Reshaping a nanobody against an SH3 domain-containing protein

The starting design is a nanobody that sits against an SH3 domain-containing protein from Actinomycetes, touching it with all three CDR loops and part of its framework. All structures and outcomes here come from computational predictions of the interface, not from measurements.

The target: MAGSRVSRKVLRTVGMSLAAVGLAAGANLVTATAGSAAAAISCSGWGHSNKDAGEGYSKGTYALKTGPYAACGNVGGGQTYSGTHLYYHCYVINDYGNSWTYARIDGSSAAGWFSDDNLDDGGALAPC

The starting nanobody, numbered sequentially rather than by an antibody scheme: QVQLQESGGGLVQAGGSLRLSCAASGSTLSGYNVGWYRQAPGKEREFVAAISRSGGTDYADSVKGRFTISRDNAKNTVYLQMNSLKPEDTAVYYCAVRVGRGGRRFYWGQGTQVTVSS

The two are predicted to dock like this:
Amino acid sequence: MAGSRVSRKVLRTVGMSLAAVGLAAGANLVTATAGSAAAAISCSGWGHSNKDAGEGYSKGTYALKTGPYAACGNVGGGQTYSGTHLYYHCYVINDYGNSWTYARIDGSSAAGWFSDDNLDDGGALAPC
Amino acid sequence: QVQLQESGGGLVQAGGSLRLSCAASGSTLSGYNVGWYRQAPGKEREFVAAISRSGGTDYADSVKGRFTISRDNAKNTVYLQMNSLKPEDTAVYYCAVRVGRGGRRFYWGQGTQVTVSS
């Protein structure tokens, strides 16, 4: 059974100690080489549920993604434009510390992950 | 920049009710989605309830049917009505708005203690 991997639940770095990381010389460097373990990024297996966690609007031409990373594929029918209305389900913080909302386009069955940077209100309030 | 102040916490017997308030200053809340979160000692902060800027609401399963979030934009305040309180609801309650890029920034209030005695 080789499916076990570093789980996304290993990293939950929301909080106060952020300034203590990475400032000291000789601290464990978060290098691009460690971040280049992008092969550890999974575009599937992120849990979500519809928690009715708000609604908002896309700020532009973007796509719903199959996982909470820009490198993940696009969901079919998931393209947005400025002003596209979305219903939010819940959010996650991905392995890079970026917030993504699982959302459905209003009037469509298309649902997927959307960067909170691309939402006019910053995304869902309820975590997945 | 928005500042949030929670109030209305206290000691209550199980089965009782409290109403928490989240008053904002420095900005109006009418343009924000607002959430309530709670943190019990030794536990991670957890989501309780949210109200969108359009008035849509959501609740954690553990509080659904007992808690009601509402907003009064004229008073620049969001409320959490907590009914049928249980000892498990004991926590510091925080209100928050999401701001900034990436949604990683929350502006939090200072918190209000809710203690439910059995």

The binder's Asn33, Tyr37, Phe47, Ala50 and Arg98 gather around a target loop containing Leu125. Nearby, binder Arg53 and Arg98 form salt bridges with target Asp120 and Asp116. Each mutant is built on the best design so far, called the working design.

We begin with threonine in place of Arg104, a CDR3 residue resting on target Gly97. This makes the predicted interaction stronger, and the mutant becomes the working design. Thr104 lies against target Ser99, while binder Phe106 gains contact with target Tyr91 and CDR2 adds contacts too. The shorter side chain may let the nanobody settle closer.

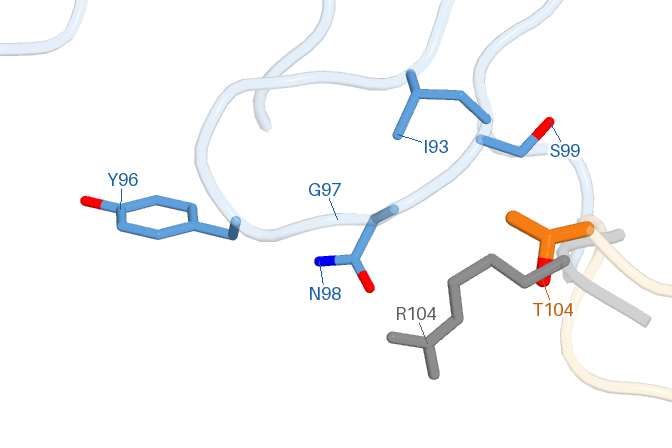
Threonine (orange) in place of Arg104 (gray), with target residues including Gly97 and Ser99 in blue. The close-ups each come from a single predicted structure, whose polar contacts are dashed; the text goes by what most predictions agree on, which may be fewer bonds.

Next come serine in place of Gly56, which grazes target Ala53 from CDR2, and glycine in place of Phe106, which lies against target Tyr91 and Leu125. Predicted affinity falls sharply, and no reliable pose emerges. Losing the ring's hydrophobic contact is a plausible cause, though the two substitutions cannot be separated here.

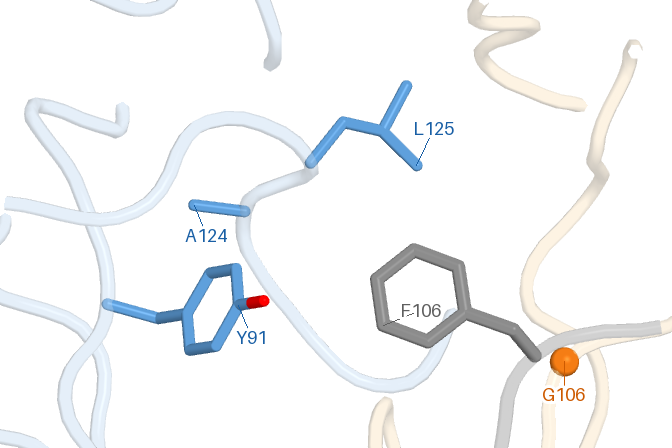
Glycine in place of Phe106, laid onto the earlier pose, with target Tyr91, Ala124 and Leu125.

Another mutant has alanine in place of Gly35 in CDR1 and leucine in place of Gly102 in CDR3. The glycines brush target Leu125 and Asp117, respectively. The prediction is a setback. Ala35 reaches Leu125, but Leu102 finds no lasting contact. Either site may need glycine's small size or flexibility.

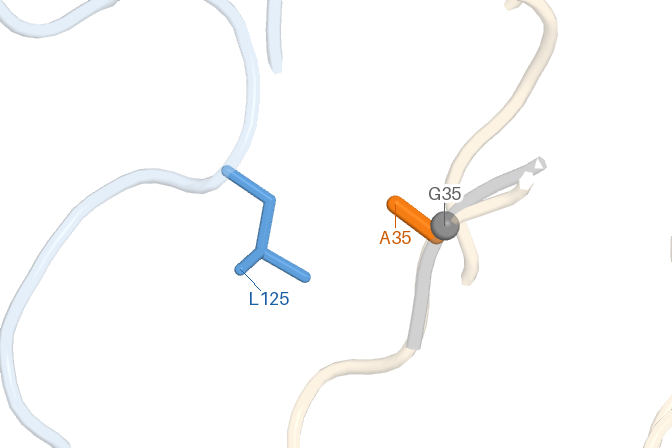
Alanine in place of Gly35, beside target Leu125.

Serine in place of Gly56 returns, now with lysine in place of Arg98. Besides its salt bridge, the arginine hydrogen-bonds to target Ser99 and the backbone of Gly122 and Ala124. The modelled interaction becomes much stronger, and both substitutions are carried forward. Ser56 rests on target Ala53, and Lys98 keeps those polar links except the Gly122 bond while packing against Leu125. The pose shifts: binder Asn33 gains a bond to the target's Gly123 backbone, and binder Ser54 loses one to Glu55. The slimmer lysine may permit a better fit, but the credit belongs to the pair.

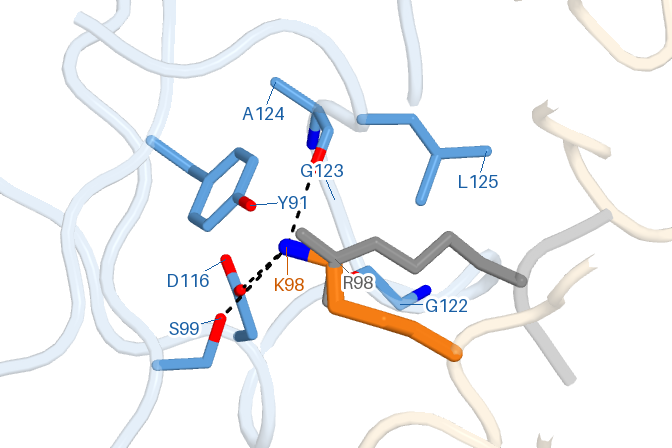
Lysine in place of Arg98, among target residues including Ser99, Asp116, Ala124 and Leu125.

In CDR1, we try arginine in place of Tyr32, which leans on target Asp121, and tryptophan in place of Asn33, which bonds to target Asp121 and Gly123. Expected affinity drops steeply, with no dependable pose. Tryptophan may be too bulky and cannot reproduce asparagine's hydrogen bonding, though the arginine could also contribute.

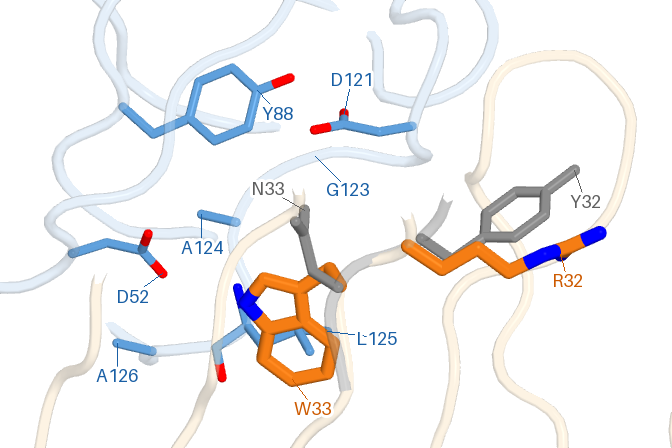
Tryptophan in place of Asn33 and arginine in place of Tyr32, laid onto the earlier pose near target Asp121, Gly123 and Leu125.

The next mutant puts arginine in place of Asn33, with those same two bonds, and threonine in place of Ser56, the neighbor of target Ala53. The computed result is a step back. Arg33 forms a salt bridge with target Asp52 but loses both hydrogen bonds, and Thr56 hardly reaches Ala53. The new charge pair apparently does not repay those losses.

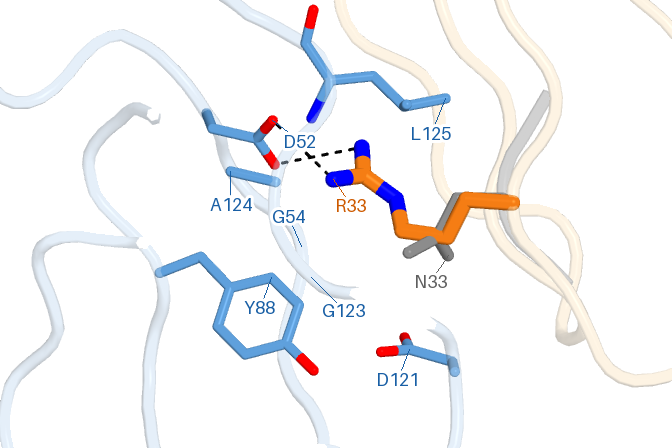
Arginine in place of Asn33, with target Asp52, Asp121, Gly123 and Leu125.

Now take isoleucine in place of Thr57 in CDR2 and lysine in place of Gly103 in CDR3. The old residues only skim target Ala53 and Asp117, respectively. Predicted binding strengthens, and this becomes the working design. Lys103 forms a salt bridge with Asp117, Ile57 remains peripheral, and binder Ser56 gains a bond to the Ala53 backbone. Matching a positive charge to this acidic patch is the likeliest explanation, although the lysine is not tested alone.

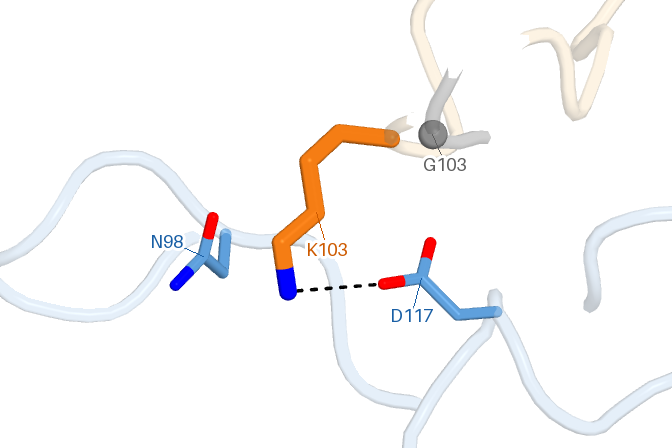
Lysine in place of Gly103, with the old binder laid onto the new pose, near target Asn98 and Asp117.

A single substitution follows: isoleucine in place of Ala50, a CDR2 residue touching target Leu125. Modelled affinity decreases greatly. Ile50 still meets Leu125 but also presses on target Asp52. A branched hydrocarbon probably crowds this spot and keeps water from the aspartate's charge.

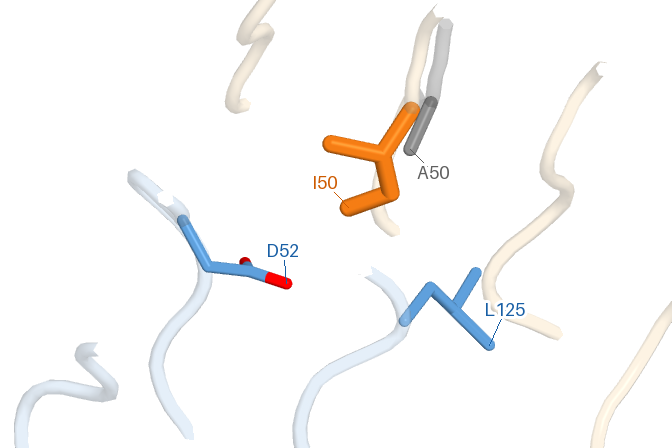
Isoleucine in place of Ala50, with target Asp52 and Leu125.

Then come isoleucine in place of Gly35, at the edge of target Leu125, and aspartate in place of Arg105, which has no stable target contact. The prediction is a major setback, without a trustworthy pose. Both substitutions for Gly35 appear in weaker mutants, hinting at limited room, but adding negative charge near an acidic surface could also hurt.

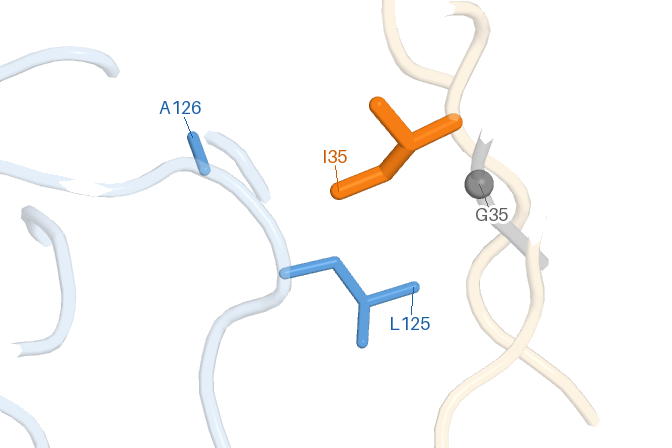
Isoleucine in place of Gly35, near target Leu125 and Ala126.

We also try tyrosine in place of Arg105 with valine in place of Thr104, which by now hydrogen-bonds to target Asp116 and Asp117. The predicted interaction is neither stronger nor weaker, so the working design stays. Val104 packs against target Asp116 and Gly122 and keeps its backbone bond to Asp117, while Tyr105 stays uninvolved. Valine is shaped like threonine, suggesting that shape matters more here than the hydroxyl.

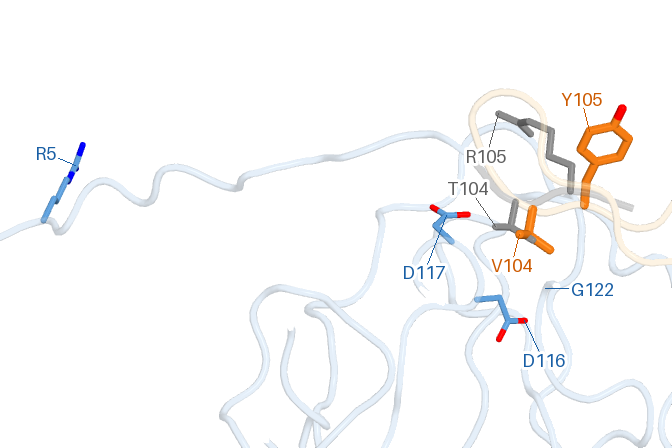
Valine in place of Thr104 and tyrosine in place of Arg105, with target Arg5, Asp116, Asp117 and Gly122.

Alanine in place of Ser56 changes a residue that both touches target Ala53 and bonds to its backbone. Expected affinity is maintained, and serine stays. Ala56 keeps the packing without the bond, so that bond seems to add little.

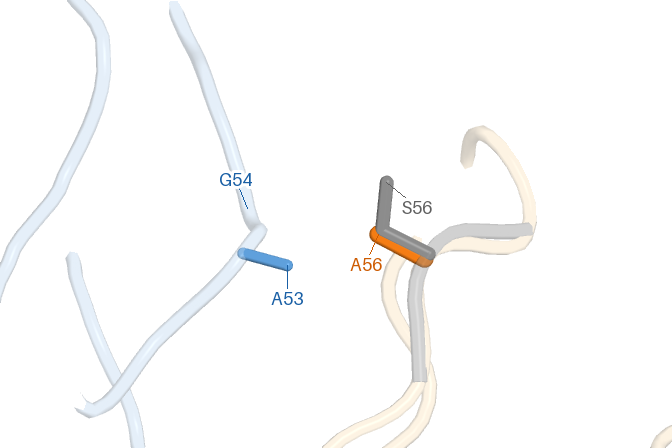
Alanine in place of Ser56, beside target Ala53 and Gly54.

Another mutant combines tyrosine in place of Ser56 with isoleucine in place of Val34, a CDR1 residue that scarcely meets target Leu125. The computed outcome is a setback. Tyr56 trades the Ala53 bond for one to target Glu55, and Ile34 remains marginal. The contacts do not explain the loss, though either larger side chain could strain the fit.

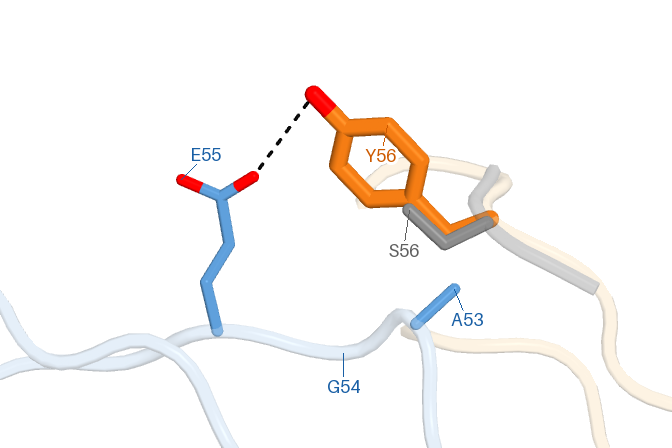
Tyrosine in place of Ser56, with target Ala53, Gly54 and Glu55.

Next is histidine in place of Asp58, a CDR2 residue that bonds to the target's Ala53 backbone and sits close to the like charge of target Asp52. This makes the predicted interaction much weaker. His58 bonds to the target's Lys51 backbone instead, and binder Ser56 also loses its bond to Ala53. The aspartate's local fit apparently outweighs any repulsion.

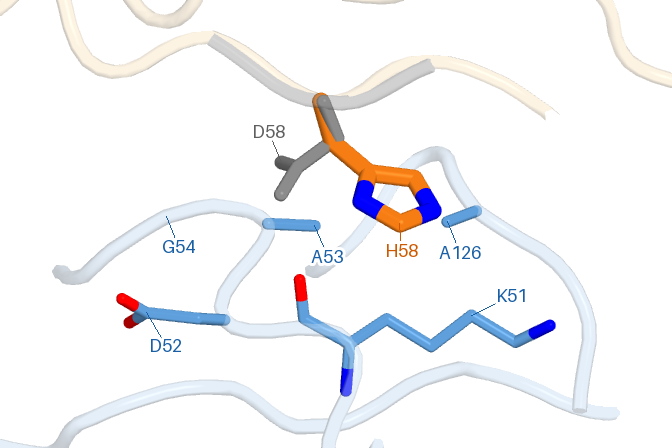
Histidine in place of Asp58, near target Lys51, Asp52 and Ala53.

We then pair lysine in place of Arg53, which bridges to target Asp120 and leans on Asp121, with methionine in place of Phe106, the partner of target Tyr91 and Leu125. Modelled affinity falls a long way. Lys53 keeps the salt bridge but loses Asp121, and Met106 holds only Leu125. Both old side chains have flat faces, which may provide packing that these replacements cannot.

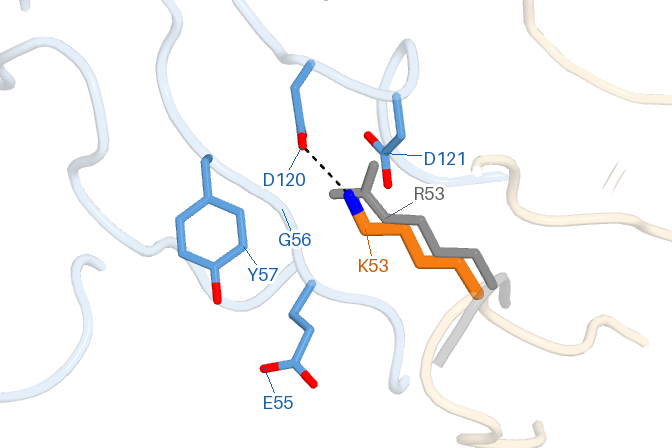
Lysine in place of Arg53, with target residues including Asp120 and Asp121.

Glycine in place of Ser56, beside target Ala53, comes with leucine in place of Phe106, against target Tyr91 and Leu125. The prediction is a large step back. Both new residues make only glancing contact with those partners. Every mutant lacking Phe106 fares far worse, which points to the ring, although each carries a second substitution.

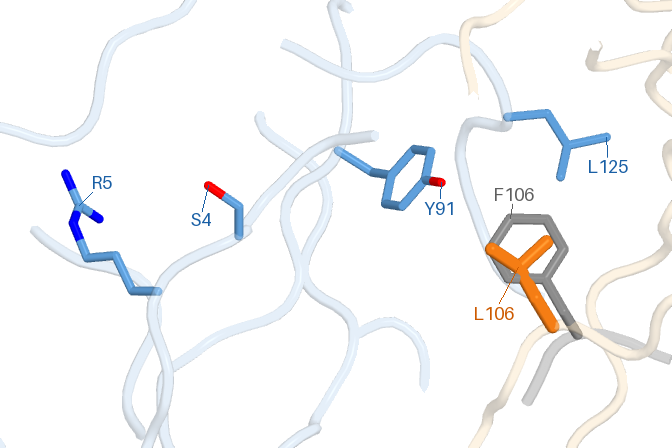
Leucine in place of Phe106, with target residues including Tyr91 and Leu125.

The best design overall therefore carries Ser56, Ile57, Lys98, Lys103 and Thr104. It is predicted to bind far better than the start, with a confidently modelled interface.

Its sequence: QVQLQESGGGLVQAGGSLRLSCAASGSTLSGYNVGWYRQAPGKEREFVAAISRSGSIDYADSVKGRFTISRDNAKNTVYLQMNSLKPEDTAVYYCAVKVGRGKTRFYWGQGTQVTVSS

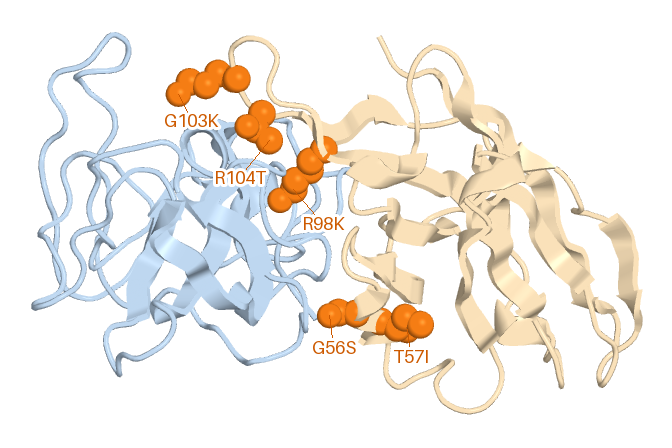
The final complex, with the target pale blue, the binder pale orange and the substituted side chains as orange spheres.

The predictions favor a binder that surrounds target Leu125 while matching the nearby aspartates. On the binder, Phe47, a small Ala50 and an aromatic Phe106 supply the hydrophobic contact, and Tyr37, Asn33 and Lys98 hydrogen-bond to the target loop's backbone. Binder Lys98, Lys103 and Arg53 offer positive charge to target Asp116, Asp117 and Asp120, respectively. Near target Ala53, the models prefer Asp58 and a small serine or alanine at binder position 56, while position 104 accepts compact threonine or valine. They disfavor isoleucine at 50 and histidine at 58 and, less certainly because those substitutions came in pairs, added bulk at 33 or 35 and loss of the ring at 106.